# An antibody Fv against a plant 14-3-3 protein

## The starting design

The target was a largely helical portion of a 14-3-3 protein from land plants, and the binder was an antibody Fv.

Target sequence: MKGDYHRYLAEFKTGAERKEAAESTLSAYKSAQDIATAELAPTHPIRLGLALNFSVFYYEILNSPDRACNLAKQAFDEAIAELDTLGEESYKDSTLIIFFIAVET

Starting design: VH: DVHLQESGPGLVKPSQSLSLTCYVTGYSGTARALWTWIRQFPGNKLEWMGYISSTGKTAYNPSLKNRISITRDTSKNQFFLKLNSVTAEDTASYYCAALIPLGTTSFAYWGQGTTLTVSS VL: QIVLTQSPAIMSASPGEKVTLTCSASSTPKLYLLYWYQQKPGSSPKLWIYSTSNLASGVPARFSGSGSGTSYSLTISSLEAEDGASYFCHQIGVYSQTFGGGTKLEIK

Modelled complex:
């Protein structure tokens, strides 16, 4: 049974697909957010991508547009505050994700 | 692979409304994308018309904002353009496009385009 | 609205030459989100360079992008016959987006 781990990750990365899984997915997002906040800069593409996906999960699955918007705004504000610390190589992926976050605020 | 395909009438009379549909395949679920309409005039000039985000946020070209509406149906992976009160100056090829923030892959996909002619 | 100027409208070069296409902005694009597209006749535009300097998937390594502030460029280090196309720059903003008028690159 190859690829079971990859199937699980793909389902998680595409957001919550089922209501009975919503509480488990929320807990996973919160845990991932805690790790990303502790270990990654606000401008890191993984941290920013997580914030965007978590914001979409709040909006689409939890029907919580205010929480979705506040999460996006906080991630955007933190990233902008540290944008001048990026080297030119790093900002390529981060600036696009920052743009997508800005659209959602 | 993400694929976009435009569909619409090809010919519209002046003062009527243009309605186009973009069909999206190969991109699943709760995609984080900007669902975008762009047109190309005779003479090859490109014009961004507007977008709708995954959460329904819209932005429109100021030159069009009194006439344009972009909507999406998340259950069918489709998004739509409505352009009111068309004139011959709206004759163009119309493209749907998706701007997608994926890590190591391409970030913009375009449909093949559909030509719209506005003529009496 | 940021106006993007691509000049000249038509450029000719021979295989093996280094070619630089330019895109000037009327003001600095936010987040440096400036994209390049390649378009061949009868086809839709294809993403070629994103965020100023990143090559899109499948784009040959002879292409590069650079720029800052109001001045941006796309460079082909050694032109090949298949590179003949129109190239457009695109500024991406939250409230407004604009395209340059394009440069048609013709292969001699």
């Amino acid at each position: 049974m190859k690829g079971d781990y990859h199937r699980y990750l793909a389902e998680f990365k595409t957001g919550a697909e089922r209501k009975e899984a919503a509480e488990s997915t929320l807990s996973a997002y919160k845990s991932a957010q805690d790790i990303a906040t502790a270990e990654l800069a606000p401008t890191h593409p993984i941290r920013l991508g997580l914030a965007l996906n978590f914001s979409v999960f709040y909006y689409e699955i939890l029907n919580s547009p205010d929480r979705a918007c506040n999460l996006a705004k906080q991630a955007f504000d933190e990233a902008i505050a540290e944008l001048d610390t990026l080297g030119e190589e790093s900002y390529k992926d981060s600036t696009l994700i920052i743009f997508f976050i800005a659209v959602e605020t | 692979d993400v694929h976009l395909q435009e569909s619409g009438p090809g010919l519209v009379k002046p003062s009527q409304s243009l309605s186009l549909t973009c069909y999206v395949t190969g991109y699943s679920g709760t995609a984080r994308a900007l669902w975008t309409w762009i047109r190309q005039f005779p003479g090859n000039k490109l014009e961004w018309m507007g977008y709708i985000s995954s959460t329904g946020k819209t932005a429109y070209n100021p030159s069009l904002k009194n006439r344009i509406s972009i909507t999406r149906d998340t259950s069918k992976n489709q998004f739509f353009l409505k352009l009111n009160s068309v004139t011959a100056e709206d004759t163009a090829s119309y493209y749907c496009a998706a701007l997608i923030p994926l890590g190591t892959t391409s970030f913009a996909y375009w449909g093949q385009g559909t030509t719209l002619t506005v003529s009496s | 609205q940021i106006v993007l100027t691509q000049s000249p409208a038509i450029m000719s070069a021979s295989p093996g030459e280094k070619v630089t296409l330019t895109c000037s902005a009327s003001s600095t694009p936010k987040l440096y989100l400036l994209y390049w597209y390649q378009q061949k006749p009868g086809s839709s535009p294809k993403l070629w360079i994103y965020s100023t300097s990143n090559l899109a998937s499948g784009v040959p390594a002879r292409f590069s992008g650079s720029g800052s502030g109001t001045s941006y460029s796309l460079t082909i280090s050694s032109l090949e016959a298949e590179d003949g196309a129109s190239y457009f720059c695109h500024q991406i903003g939250v409230y407004s987006q604009t395209f340059g008028g394009g440069t048609k690159l013709e292969i001699k």

Every structure and outcome described here was computed, and none was measured. Heavy- and light-chain residues carry the prefixes H: and L:, while target residues have none. Numbering is sequential along each chain and follows no antibody scheme.

The Fv sat against a hydrophobic helical face that included Leu96, Phe99, Phe100 and Val103. It covered this face with H:Leu34, H:Tyr51, H:Leu99, H:Pro101, L:Leu31, L:Leu33, L:Ile92 and L:Val94. Nearby, H:Ser53 and H:Thr55 hydrogen-bonded to Glu104, H:Arg32 hydrogen-bonded to Asn53, and H:Arg72 formed a salt bridge with Glu60.

Each mutant was compared with the parent sequence, meaning the best design up to that point.

## L:Leu33Ile

L:Leu33, in CDR-L1, lay against Leu96 and Phe99. Its replacement by isoleucine was disfavored by the calculation, and the mutant could not be placed reliably on the target. Isoleucine is as hydrophobic as leucine but branches closer to the backbone, so shape may matter here.

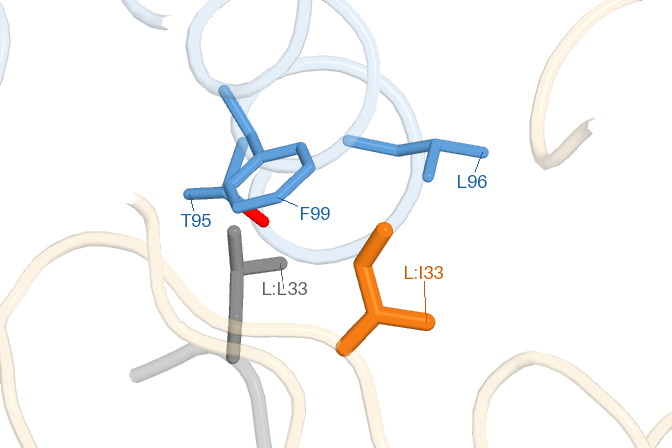
L:Leu33Ile beside Thr95, Leu96 and Phe99, with the old side chain gray, the new one orange and target residues blue. Here and below, any dashes link polar atoms that lie close in one sampled model; the discussion ignores those that don't recur across predictions.

## H:Leu34Arg and H:Leu99Thr

H:Leu34 in CDR-H1 touched Phe99, Phe100 and Val103, and H:Leu99 in CDR-H3 touched Phe100. The mutant with arginine and threonine at these positions scored below the parent sequence. No dependable pose emerged. Burying a charge and shortening a hydrophobic side chain could each be costly, but their effects were not separated.

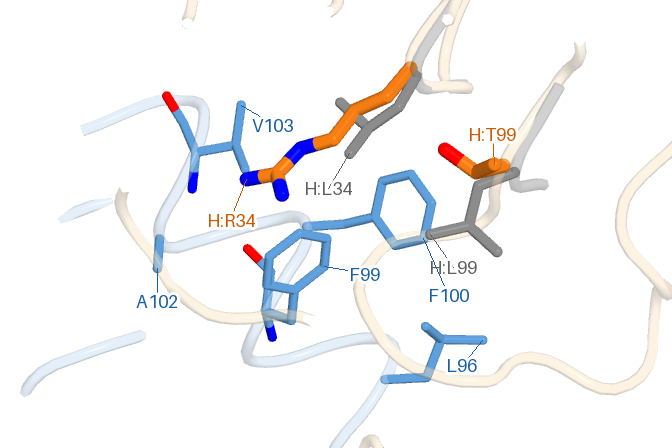
H:Leu34Arg and H:Leu99Thr, laid onto the parent pose, near Leu96, Phe99, Phe100, Ala102 and Val103.

## L:Leu33Ser

The leucine contacting Leu96 and Phe99 was next replaced by serine. This mutant was less likely to bind, by the model, and its placement was uncertain. A small hydroxyl side chain probably cannot cover the nonpolar surface that leucine did.

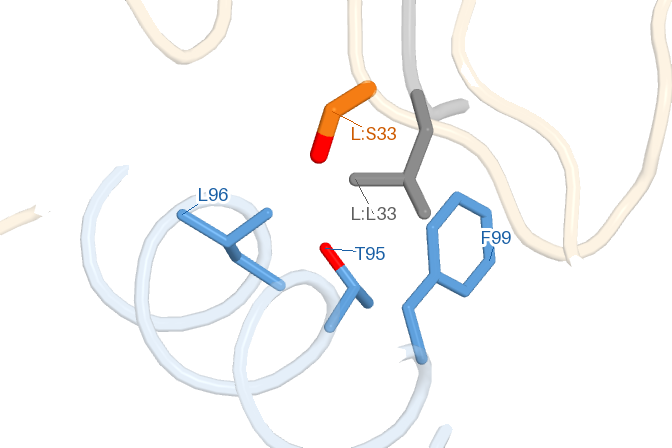
L:Leu33Ser with Thr95, Leu96 and Phe99.

## H:Leu34Gly and L:Leu33Arg

These leucines both touched Phe99, with H:Leu34 also reaching Phe100 and Val103, and L:Leu33 reaching Leu96. Replacing them with glycine and arginine, respectively, was computed to be unfavorable, and gave no trustworthy pose. Glycine removes a side chain and arginine brings charge to a hydrophobic patch, so either could have been responsible. The starting design remained the parent sequence.

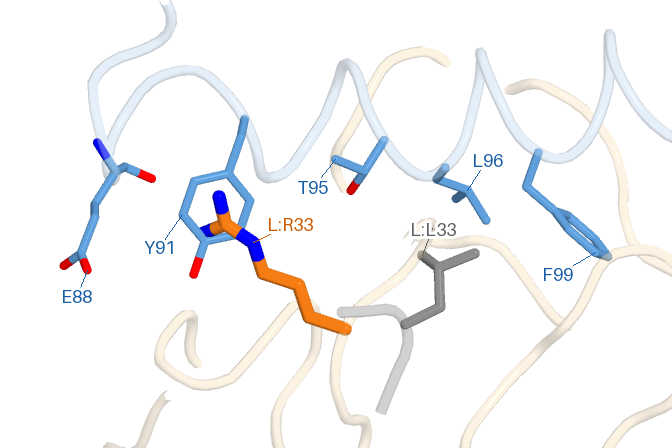
L:Leu33Arg, laid onto the parent pose, near Glu88, Tyr91, Thr95, Leu96 and Phe99.

## H:Leu99Asp and H:Pro101Leu

In CDR-H3, H:Leu99 rested on Phe100, and H:Pro101 on Leu96 and Phe100. The mutant carrying aspartate and leucine at these positions was favored by the calculation and became the parent sequence.

H:Leu101 kept the proline's partners and added Ile97, whereas H:Asp99 only grazed Phe100. Elsewhere, L:Tyr50 met Leu96, H:Arg32 gained Val56 but lost its hydrogen bond to Asn53, and H:Thr30 left Glu60. The leucine's longer reach was a plausible source of the gain, although this mutant alone could not establish that.

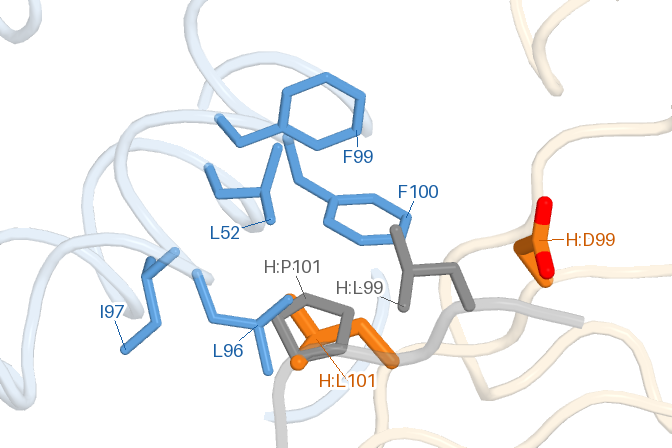
H:Pro101Leu and H:Leu99Asp with Leu52, Leu96, Ile97, Phe99 and Phe100.

## H:Leu101His and L:Val94Ala

H:Leu101 spanned Leu96, Ile97 and Phe100, while L:Val94 in CDR-L3 touched Phe99, Ala102 and Val103. With histidine and alanine in their places, the mutant scored far below the parent sequence and had no reliable pose. A more polar ring and a shorter side chain may have loosened separate parts of the hydrophobic interface.

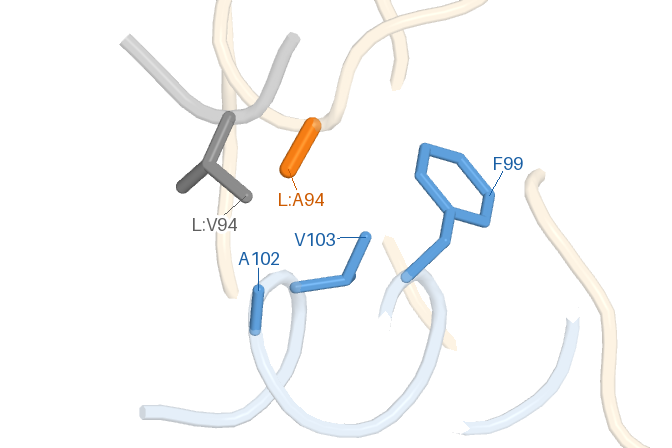
L:Val94Ala beside Phe99, Ala102 and Val103.

## H:Thr30Val and H:Tyr51Thr

H:Thr30 in CDR-H1 no longer made steady contact with the target, and H:Tyr51 in CDR-H2 leaned on Val103. Their replacement by valine and threonine was strongly disfavored by the calculation. The model could not settle on a placement. Losing the aromatic ring against Val103 seemed the likelier cause, but an effect of valine on its loop was not excluded.

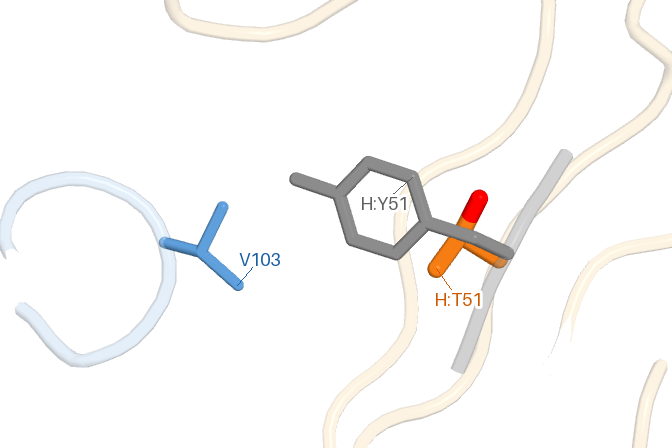
H:Tyr51Thr, laid onto the parent pose, with Val103.

## L:Ile92Pro

L:Ile92 in CDR-L3 contacted Phe99. The proline mutant scored about level with the parent sequence, which was retained.

Proline still touched Phe99, suggesting that its nonpolar ring could stand in for isoleucine. H:Arg32 exchanged its Val56 contact for hydrogen bonds to Asn53 and the Gly49 backbone, and H:Arg72 formed a salt bridge with Glu60. These extra polar contacts brought no net computed advantage.

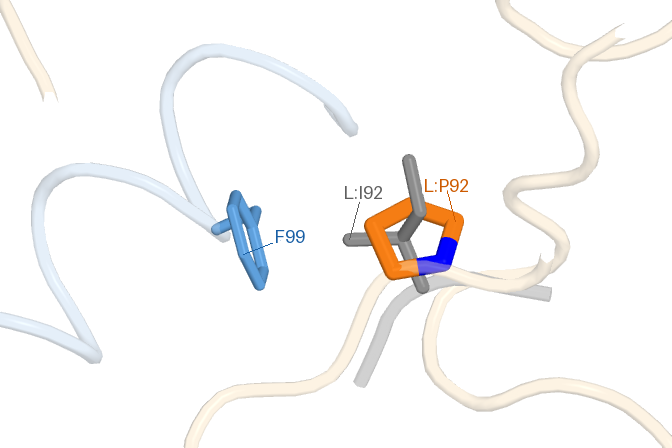
L:Ile92Pro next to Phe99.

## H:Thr55Asn and L:Gln97Pro

H:Thr55 in CDR-H2 lay against Tyr59 and Glu104, hydrogen-bonding to the former through its backbone and also to the latter. L:Gln97 in CDR-L3 only brushed Phe99. The mutant with asparagine and proline, respectively, was much less likely to bind, by the model.

The pose shifted. H:Asn55 touched Glu104 without either hydrogen bond, and L:Pro97 made no steady contact. H:Ser53 also lost its bond to Glu104, and H:Leu34 left Val103. New contacts, including a salt bridge from H:Arg32 to Glu104, did not compensate. Disruption of the polar network around H:Thr55 was a plausible cause, though proline may also have distorted CDR-L3.

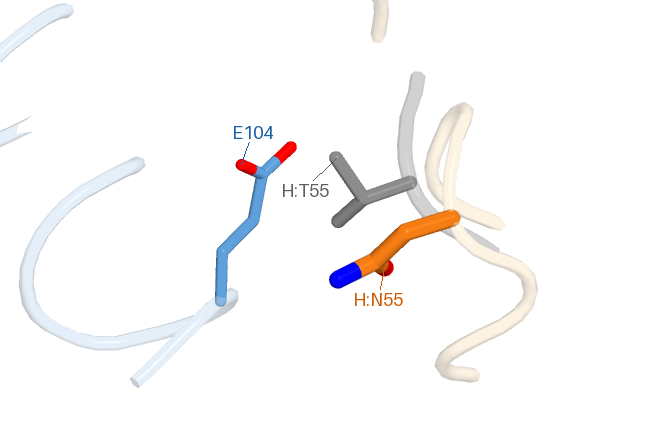
H:Thr55Asn near Glu104, with the old binder laid onto the new pose.

## H:Lys57Arg and H:Thr104Ile

H:Lys57 in CDR-H2 skimmed Cys69, Val103, Glu104 and Thr105, and H:Thr104 in CDR-H3 skimmed Pro45, Leu96 and Ile97. Introducing arginine and isoleucine there was computed to be unfavorable.

Yet both made closer contacts. H:Arg57 met Val103 and Glu104 and hydrogen-bonded to the Glu104 backbone, while H:Ile104 settled against Pro45 and Ile97. H:Leu101 lost Leu96, so gains at the rim may have come at the center's expense, but the contacts gave no clear explanation.

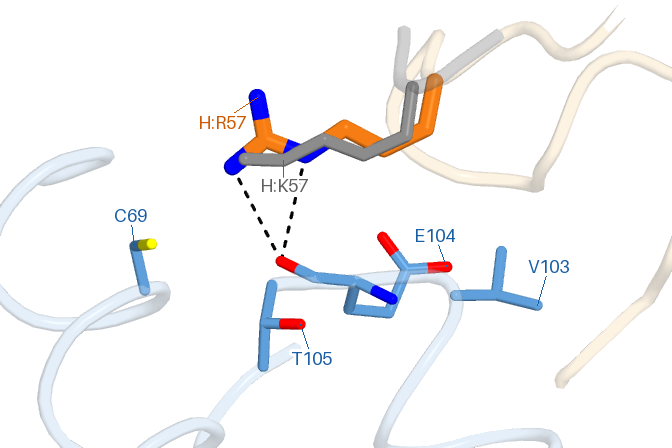
H:Lys57Arg with Cys69, Val103, Glu104 and Thr105.

## H:Thr105Arg and L:Pro29Ser

H:Thr105 in CDR-H3 had a glancing contact with Leu96, and L:Pro29 in CDR-L1 had no steady partner. The mutant with arginine and serine at these positions scored above the parent sequence, and both replacements were carried forward.

H:Arg105 still only grazed Leu96, and L:Ser29 just reached Tyr91. These contacts did not explain the gain. Removing proline might have let CDR-L1 adjust, but neither replacement was tested alone.

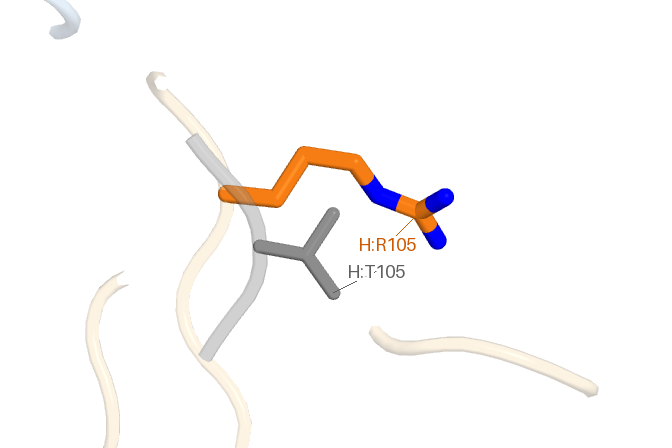
H:Thr105Arg, with no target residue close enough to be drawn.

## H:Tyr51Trp and L:Lys30Met

H:Tyr51 touched Val103. In this parent sequence, L:Lys30 of CDR-L1 lay along Leu83, formed a salt bridge with Asp84 and hydrogen-bonded to Tyr91 through its backbone. The tryptophan and methionine mutant was strongly disfavored by the calculation.

H:Trp51 kept Val103, but the pose moved, L:Met30 had no steady contact, and H:Leu34 lost Phe99 and Val103. Methionine cannot form the salt bridge, which may have released an anchor. The bulkier tryptophan could also have displaced the binder.

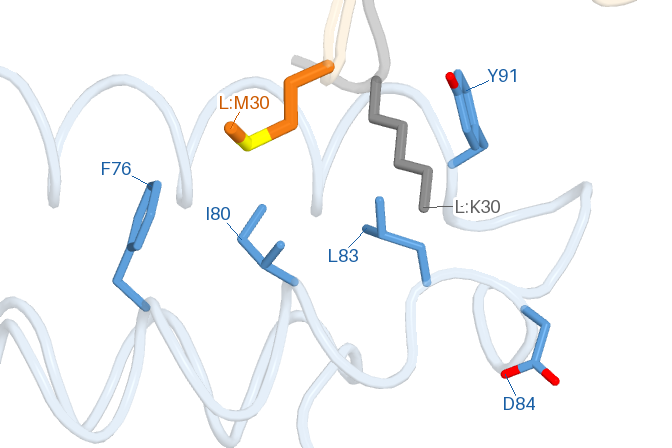
L:Lys30Met with Phe76, Ile80, Leu83, Asp84 and Tyr91.

## H:Asp99Leu

H:Asp99 made only marginal contact with Phe100. Restoring the original leucine was computed to be favorable, and this mutant became the parent sequence.

H:Leu99 again rested against Phe100. A nonpolar side chain probably suits that ring better than a carboxylate, which is costly to strip of water. This single replacement also suggested that the earlier gain had come from H:Pro101Leu, in spite of the aspartate.

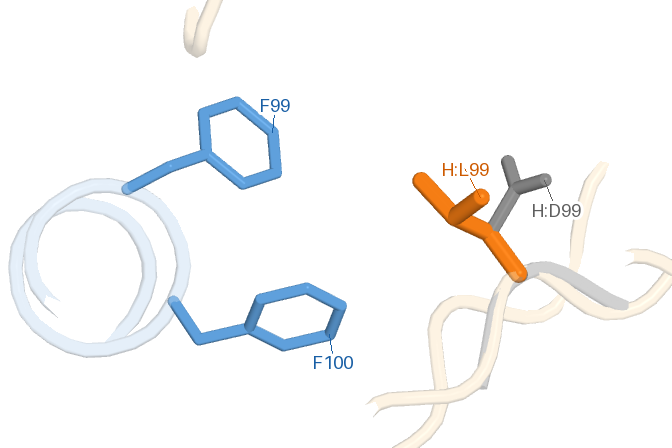
H:Asp99Leu beside Phe99 and Phe100.

## H:Leu101Gln and L:Tyr50Trp

H:Leu101 contacted Leu96, Ile97 and Phe100, and the framework residue L:Tyr50 contacted Leu96. With glutamine and tryptophan substituted, the mutant was less likely to bind, by the model.

H:Gln101 kept Leu96 and Phe100 but lost Ile97, and L:Trp50 only brushed Leu96. H:Leu34 gained Phe100 and H:Thr104 gained Pro45. Poorer coverage of Leu96 and Ile97 may have outweighed those additions, and either replacement could have contributed.

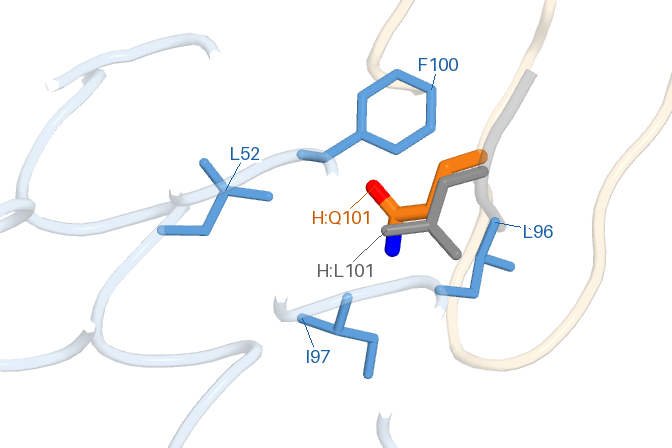
H:Leu101Gln with Leu52, Leu96, Ile97 and Phe100.

## H:Leu101Trp and L:Lys30Phe

H:Leu101 covered Leu96, Ile97 and Phe100, while L:Lys30 held its salt bridge to Asp84 and its backbone hydrogen bond to Tyr91. The mutant with tryptophan and phenylalanine in their places scored far below the parent sequence.

H:Trp101 retained Leu96 and Phe100 but missed Ile97. L:Phe30 touched Leu83 and Thr95 without either polar interaction. H:Leu34 lost Phe99, and H:Leu99 lost Phe100. The large rings may have unsettled neighboring contacts, and the salt bridge was again missing, but the costs could not be apportioned.

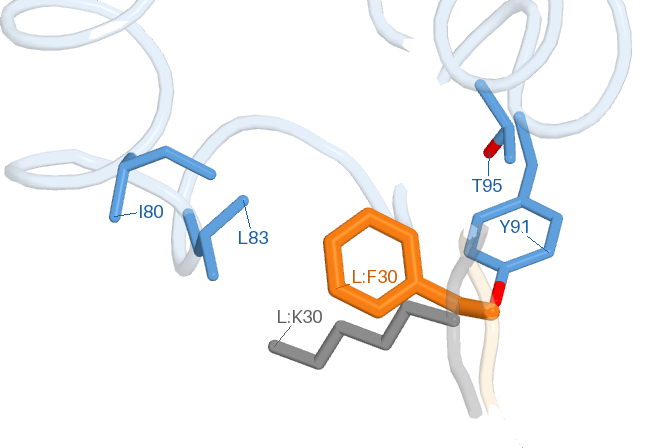
L:Lys30Phe near Ile80, Leu83, Tyr91 and Thr95, with the old binder laid onto the new pose.

## H:Ser54Thr and L:Ile92Leu

H:Ser54 in CDR-H2 lightly touched Glu60, and L:Ile92 rested on Phe99. Replacing them with threonine and leucine was computed to be roughly neutral, so the parent sequence was kept.

H:Thr54 made fuller contact with Glu60 and L:Leu92 kept Phe99, while H:Leu99 lost Phe100. As with proline, position L:92 appeared to tolerate another nonpolar shape.

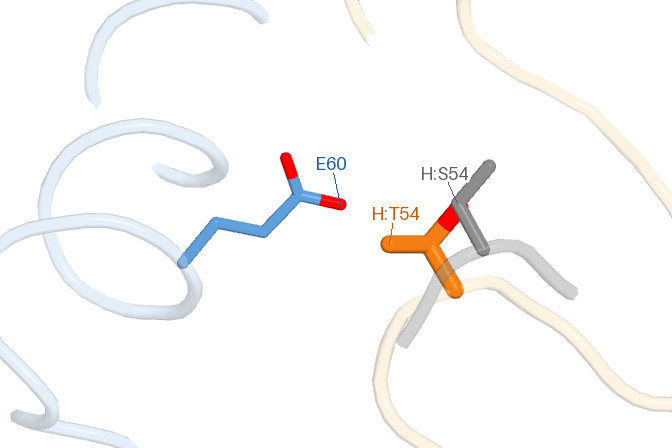
H:Ser54Thr next to Glu60.

## The final design

The best design was the parent sequence produced by H:Asp99Leu. It differed from the start by H:Pro101Leu, H:Thr105Arg and L:Pro29Ser. It scored far above the starting design, and its predicted interface was of moderate confidence.

Final design: VH: DVHLQESGPGLVKPSQSLSLTCYVTGYSGTARALWTWIRQFPGNKLEWMGYISSTGKTAYNPSLKNRISITRDTSKNQFFLKLNSVTAEDTASYYCAALILLGTRSFAYWGQGTTLTVSS VL: QIVLTQSPAIMSASPGEKVTLTCSASSTSKLYLLYWYQQKPGSSPKLWIYSTSNLASGVPARFSGSGSGTSYSLTISSLEAEDGASYFCHQIGVYSQTFGGGTKLEIK

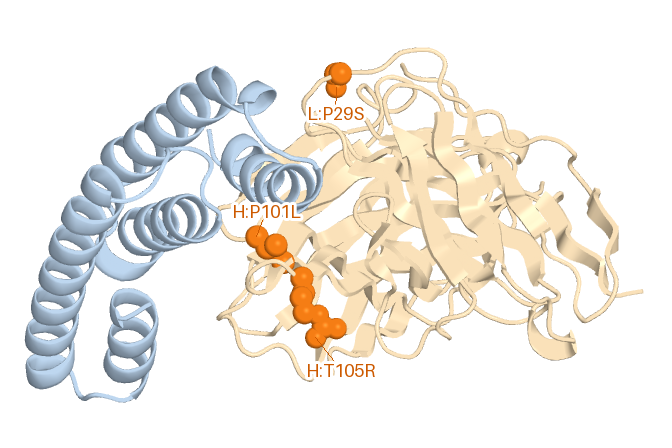
The final complex, with the target pale blue, the binder pale orange and side chains that differ from the start as orange spheres.

## What this target wants from a binder

The predictions favored medium-sized aliphatic side chains over the helical face from Leu96 to Val103. The clearest evidence, from single replacements, was for leucine at L:33 against Leu96 and Phe99, and leucine at H:99 against Phe100. Paired replacements supported leucine at H:101, where it reached Ile97, along with H:Leu34, H:Tyr51 and L:Val94 around Phe99 and Val103. Position L:92 accepted isoleucine, leucine or proline.

At the edges, the favored design kept H:Thr55 hydrogen-bonded to Tyr59 and Glu104, and L:Lys30 paired with Asp84. It also carried H:Arg105 and L:Ser29, for reasons the contacts did not reveal.

The calculations argued against charged, polar or undersized residues on the hydrophobic face, and even against isoleucine at L:33. Mutants that introduced tryptophan or removed the lysine at L:30 also fared poorly, though always alongside another replacement. Extra contacts at the rim did not by themselves improve predicted binding.